User: The target is the UPF0225 protein MARSALSMR5_03943: MAPEITPDDCPCGSRQPYSTCCEPCHQGKPASSPEALMRSRYSAFVLNLTDYLKATWHTSTRPQDLDLTEAPKWVSLQVLSSDEGEHEGTVHFRALYRAGGGWGYLEENSRFVRDDERWYYVSGDTREGTLKPGRNESCPCGSGRKYKACCL

The starting nanobody is: QWQLVESGGGLVQAGGSLRLSCTASGRDISTYTMGWYRQTAGNEREWVAYITLVGLKNYADSVKGRFTISRDNAKNTVYLQMNSLKPEDTAVYYCAAGEPILRKLTDADEVDSWGQGTPVTVSS

Where do they meet?

Expert: All structures and binding outcomes here are computed predictions, not experimental measurements. Numbering is sequential along each chain, with no antibody scheme.

The binder's CDR2 loop lies along the target strand from Gln64 to Asp67, pairing backbone to backbone, while its side chains reach target Trp57, Pro63, Pro72 and Trp74. The framework meets target Gln64 and Glu70, and CDR3 reaches the region around target Arg127.

User: Taking the start as the current lead, Leu56Ile would impair recognition of the target. True?

Expert: Not true; predicted recognition improves greatly, and this candidate becomes the current lead. In CDR2, Leu56 rests against target Trp57, Pro63 and Leu66, while isoleucine keeps only Trp57 and Pro63. The contacts don't explain the gain, though isoleucine's preference for an extended backbone may suit the strand pairing.

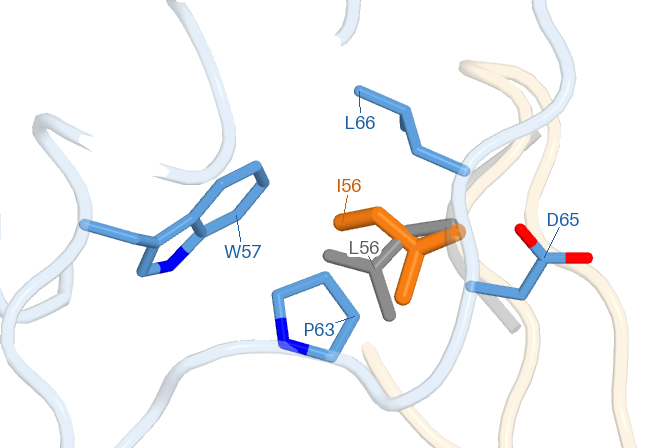
Leu56Ile, with the old side chain gray, the new one orange, and target Trp57, Pro63 and Leu66 blue. The close-ups each come from a single predicted structure, whose polar contacts are dashed; the text counts only contacts that most of the models share.

User: Does Gly55Lys with Lys57His sacrifice binding strength?

Expert: Yes, predicted strength falls sharply, so the lead stands. In CDR2, Gly55 pairs with the backbone of target Asp67, while Lys57 pairs with target Gln64 and Asp65 and forms a salt bridge to Asp67. The candidate has no reliable placement, and the effects of the two edits can't be separated.

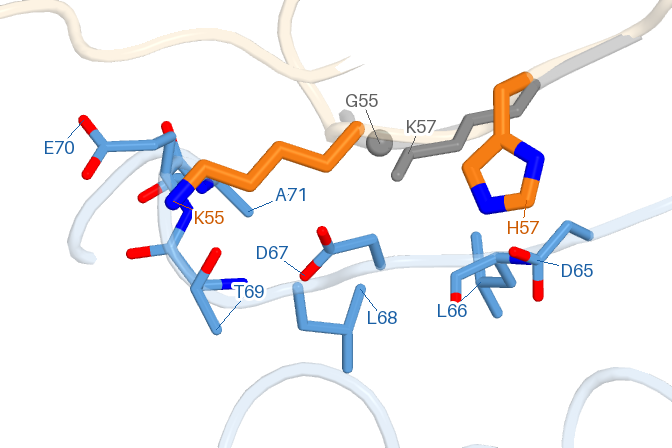
Gly55Lys and Lys57His overlaid on the lead's pose, beside target Asp65 through Ala71.

User: Give me a call on Gly55Ile: keep, cut, or indifferent?

Expert: Cut; modelled binding is far worse. This edit alone replaces an arrangement hydrogen-bonded to target Asp67 with an uncertain one. Glycine probably allows a close approach or a backbone shape that a bulky residue prevents.

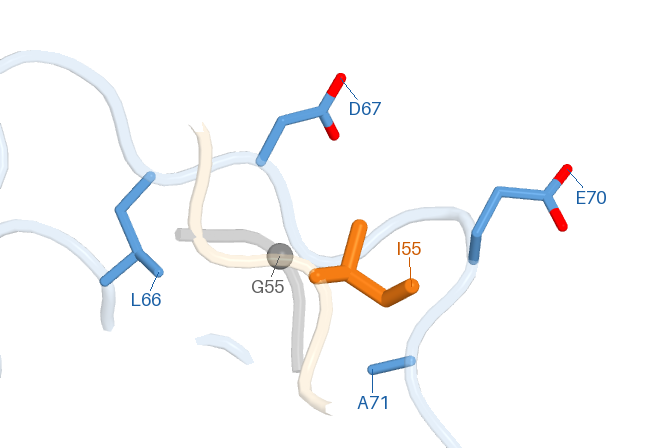
Gly55Ile near target Leu66, Asp67, Glu70 and Ala71.

User: Would Gly55Val with Tyr59Asn bind any differently from the current lead?

Expert: Yes, far more weakly in the prediction, so neither is kept. Binder Tyr59 lies against target Gln64 and hydrogen-bonds to it through its own backbone. The new contacts are uncertain, but losing Gly55 could be enough to explain the drop.

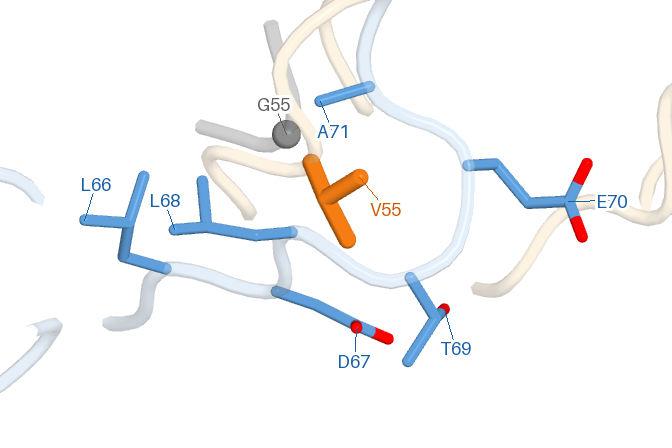
Gly55Val overlaid on the lead's pose, beside target Leu66 through Ala71.

User: Leu53Val with Arg103Phe would impair recognition. True?

Expert: True, predicted recognition suffers, and the lead stays. Binder position 53 touches target Pro72 either way. In CDR3, Arg103 hydrogen-bonds to target Tyr121 and the Gly124 backbone; phenylalanine cannot, and settles against target Leu106 and Thr126. Binder Val54 also gains target Phe45. The added packing apparently doesn't compensate, though either edit could be responsible.

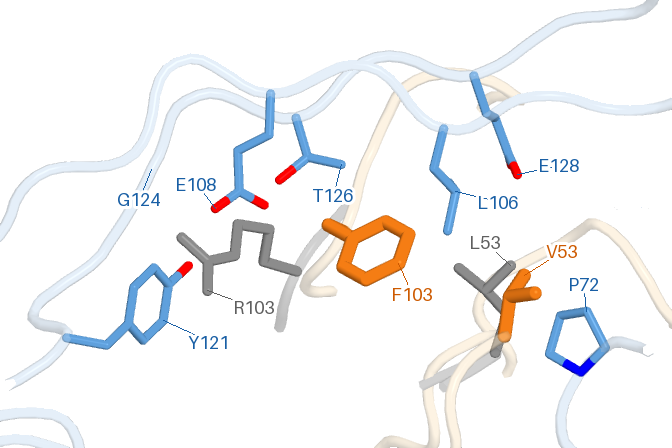
Leu53Val and Arg103Phe with target Pro72, Leu106, Tyr121, Gly124 and Thr126.

User: Does Lys57Ile with Arg103Gln sacrifice strength?

Expert: No, predicted strength improves, making this the current lead. Binder Ile57 gives up the salt bridge to target Asp67 but retains the backbone pairing and the contact with Asp65. Binder Gln103 keeps the bond to target Gly124 and trades Tyr121 for bonding and packing with Thr126. The gain could come from a strand-friendly isoleucine, a shorter polar side chain in CDR3, or both.

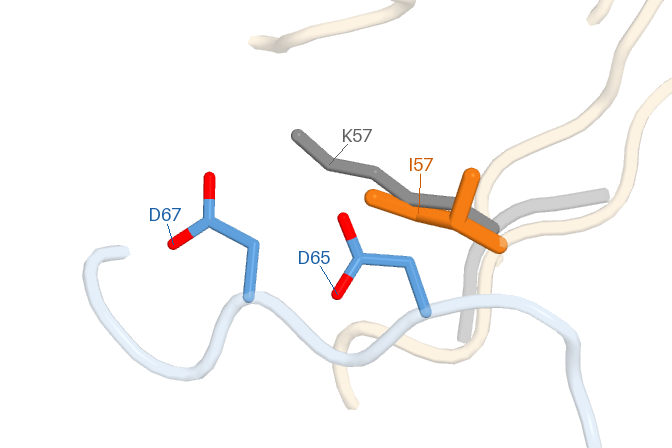
Lys57Ile beside target Asp65 and Asp67.

User: Your call on Gly55Lys with Gln103Tyr: keep, cut, or indifferent?

Expert: Cut; expected binding worsens greatly. The lead's bonds from these positions to target Asp67, Gly124 and Thr126 can't be traced, because the candidate has no dependable pose. Losing Gly55 is the likely cause, so this says little about tyrosine.

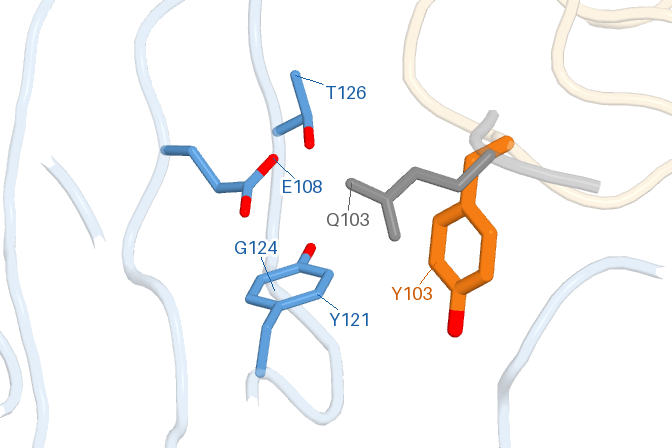
Gln103Tyr overlaid on the lead's pose, near target Glu108, Tyr121, Gly124 and Thr126.

User: Would Thr31Val with Val54Ile bind any differently?

Expert: No, predicted binding is essentially unchanged, and the lead stays. In CDR1, Thr31 grazes target Tyr97, and valine adds only faint contact with Ala99 and Glu128. Binder Ile54 keeps target Trp74 and adds Phe45, while binder Gln103 loses its bond to target Gly124. A slightly larger hydrophobic residue seems tolerated at 54.

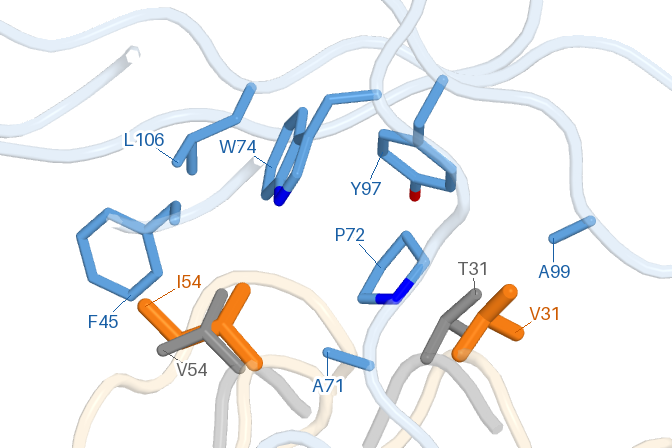
Thr31Val and Val54Ile with target Phe45, Trp74, Tyr97 and Ala99.

User: Val54Ser with Tyr59Leu would impair recognition. True?

Expert: True, modelled recognition is severely impaired, and both are dropped. In the lead, Val54 sits against target Trp74 and Tyr59 against target Gln64; the candidate can't be placed with confidence. Small, polar serine may be a poor partner for the tryptophan ring, but losing the tyrosine could also matter.

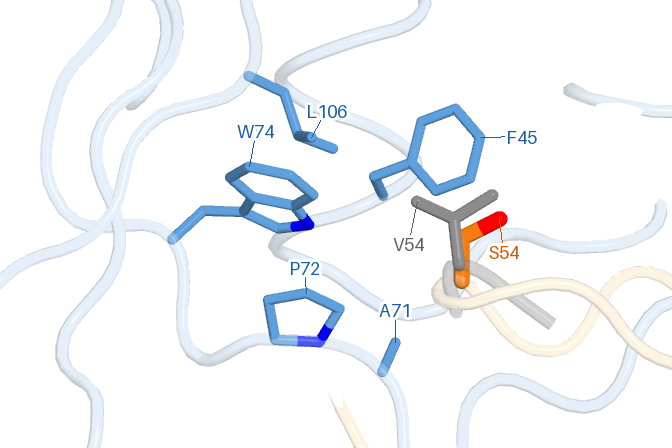
Val54Ser overlaid on the lead's pose, near target Phe45, Pro72 and Trp74.

User: Does Leu53Pro with Pro100Gly sacrifice strength?

Expert: No, computed strength improves, and this becomes the current lead. Binder Pro53, like the leucine, only skims target Glu70 to Pro72, and Gly100 in CDR3 has less contact with target Glu128 than proline does. Their neighbours gain: Val54 reaches target Pro72, and Ile101 reaches target Tyr97 and Leu106, although binder Gln103 loses its hydrogen bonds. Altered loop flexibility may let those hydrophobic side chains seat better.

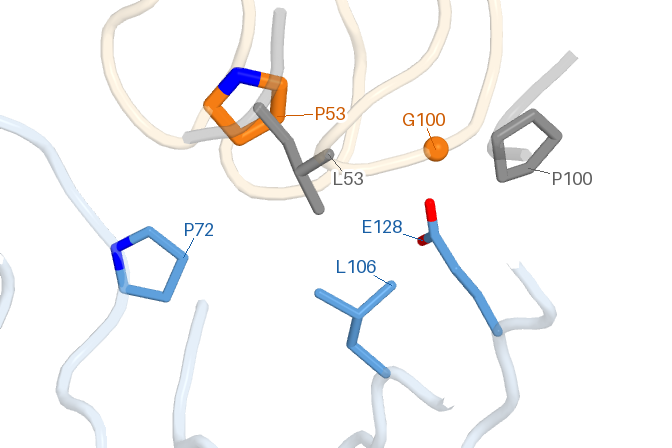
Leu53Pro and Pro100Gly with target Pro72, Leu106 and Glu128.

User: Ile57Leu with Asn58Pro: keep, cut, or indifferent?

Expert: Cut; predicted binding worsens. Binder Leu57 touches target Asp65 and Leu66 but lacks isoleucine's backbone pairing, and Pro58 loses asparagine's bond to the target Gln64 backbone. Nearby CDR2 packing thins too. Proline, which restricts the backbone and cannot donate a hydrogen bond, plausibly distorts the paired stretch, though it isn't tested alone.

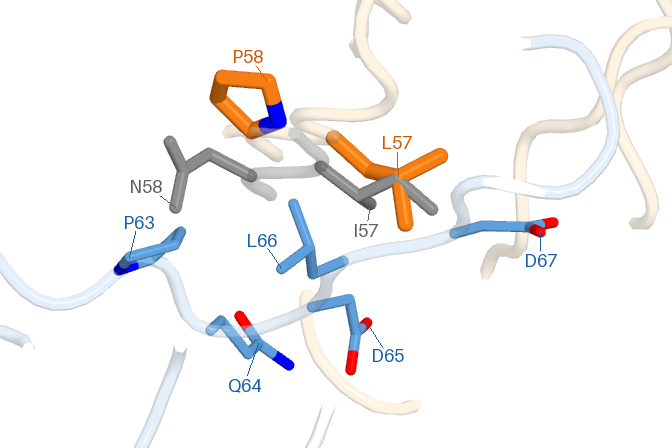
Ile57Leu and Asn58Pro along target Pro63 through Asp67.

User: Would Ser30Leu with Asn58Asp bind any differently?

Expert: No, about the same by prediction, so the lead holds. In CDR1, either residue at 30 rests on target Ala99. Binder Asp58 keeps the bond to the target Gln64 backbone, perhaps because it resembles asparagine in shape. Added contacts from binder Ile56 to target Leu66 and binder Asn73 to target Glu70 bring no net benefit.

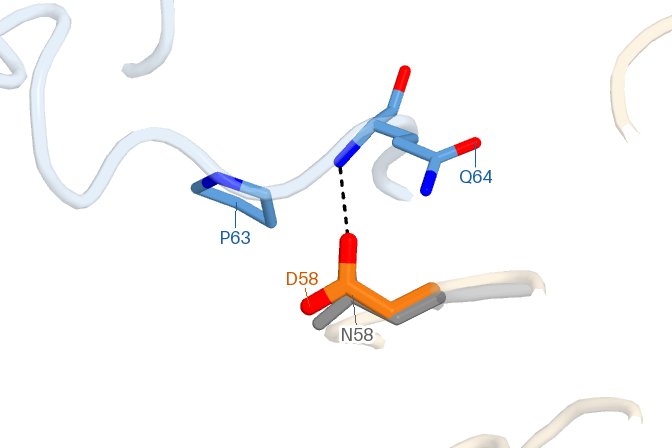
Asn58Asp beside target Pro63 and Gln64.

User: Ile29Phe with Leu102Met would impair recognition. True?

Expert: Not true; predicted recognition stays steady, and the lead is unchanged. Binder position 29 makes no lasting target contact either way. In CDR3, Met102 preserves leucine's packing against target Leu106 and its backbone bond to Glu128, and adds Thr126. Methionine appears to be an adequate hydrophobic substitute.

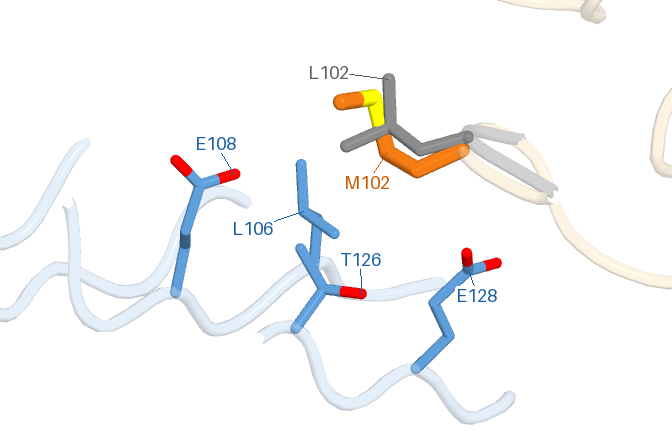
Leu102Met with target Leu106, Thr126 and Glu128.

User: Does Ser30Val with Gly100Asn sacrifice strength?

Expert: Yes, modelled strength drops, so neither carries forward. Binder Val30 has less contact with target Ala99, while Asn100 has more with target Glu128. Binder Ile101 loses target Leu106, and Leu102 gains target Thr126 but loses its backbone bond to Glu128. A side chain at 100 may shift CDR3 unfavorably, consistent with the earlier gain when glycine replaces proline.

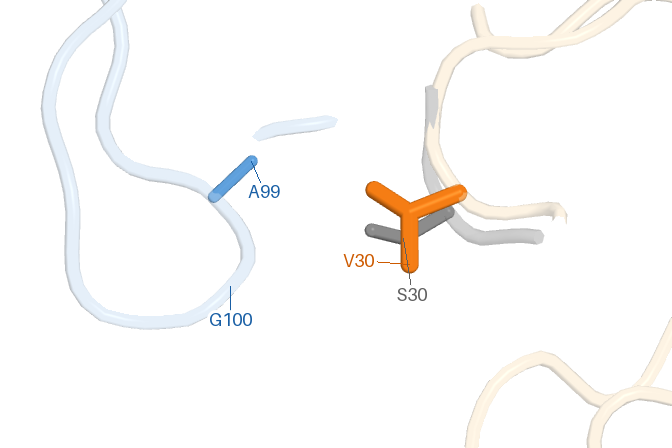
Ser30Val beside target Ala99 and Gly100.

User: Give me a call on Asp28Gln with Asn58Tyr: keep, cut, or indifferent?

Expert: Cut; expected binding weakens. Binder position 28, in CDR1, loses a glancing contact with target Gly100. Binder Tyr58 leans on target Pro63 instead of bonding to the Gln64 backbone. Binder Val54 exchanges target Pro72 and Trp74 for Phe45, and Ile56 gains target Leu66. The bulky ring may be displacing CDR2.

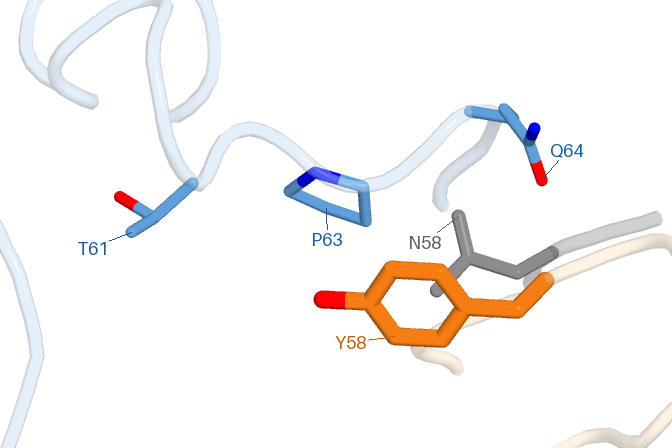
Asn58Tyr near target Thr61, Pro63 and Gln64.

User: Would Val54Leu with Ile101Thr bind any differently?

Expert: Yes, more weakly as modelled, so the lead stands. Binder Leu54 retains target Pro72 and Trp74. Binder Thr101 adds a hydrogen bond to target Glu128 but loses isoleucine's packing against Trp74, Tyr97 and Leu106. Binder Leu102 again trades its bond to target Glu128 for contact with Thr126. Lost hydrophobic packing at 101 seems the likelier cause, although the edits aren't isolated.

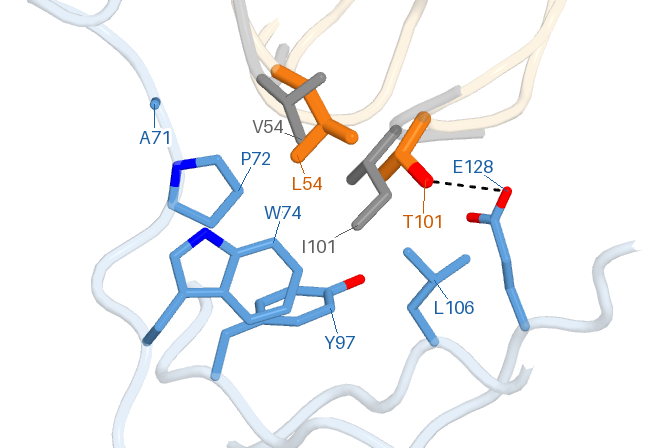
Val54Leu and Ile101Thr with target Pro72, Trp74, Tyr97, Leu106 and Glu128.

User: Gly55Leu with Ile101Val would impair recognition. True?

Expert: True, predicted recognition is far poorer, and neither is kept. No trustworthy pose shows what becomes of the pairing with target Asp67 or the packing around target Tyr97. Every candidate replacing binder Gly55 fares this way, so valine at 101 can't be judged.

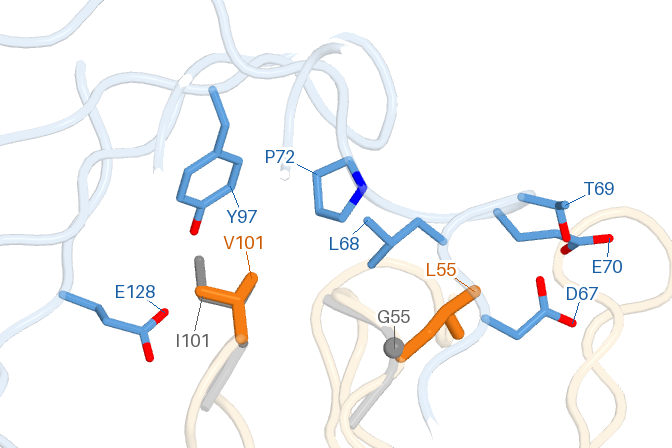
Gly55Leu and Ile101Val with target Asp67, Glu70, Tyr97 and Glu128.

User: Which design comes out best overall?

Expert: The one carrying Leu53Pro, Leu56Ile, Lys57Ile, Pro100Gly and Arg103Gln. Its interface is confidently modelled, and it is predicted to bind far better than the start.

Its sequence is: QWQLVESGGGLVQAGGSLRLSCTASGRDISTYTMGWYRQTAGNEREWVAYITPVGIINYADSVKGRFTISRDNAKNTVYLQMNSLKPEDTAVYYCAAGEGILQKLTDADEVDSWGQGTPVTVSS

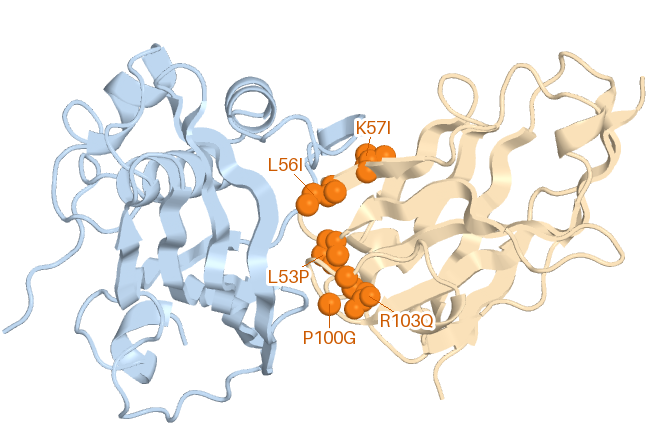
The final complex, with the target pale blue, the binder pale orange and side chains that differ from the start as orange spheres.

User: What does this target want from a binder?

Expert: The predictions favor a CDR2 that pairs its backbone with target Gln64 to Asp67. On the binder, that means glycine at 55, isoleucine at 56 against target Trp57 and Pro63, and probably isoleucine at 57, where the salt bridge appears dispensable. Position 58 suits a short polar residue, asparagine or aspartate, and Tyr59 lies against target Gln64.

They also favor hydrophobic cover for target Pro72, Trp74, Tyr97 and Leu106, supplied by binder valine or isoleucine at 54, isoleucine at 101, and leucine or methionine at 102. Binder Pro53 and Gly100 may help seat these residues, while the CDR3 backbone bonds to target Glu128.

The clearest thing to avoid is a bulky replacement for Gly55. On the less certain evidence of paired edits, the predictions also disfavor proline or tyrosine at 58, small polar residues at 54 or 101, and proline or asparagine at 100.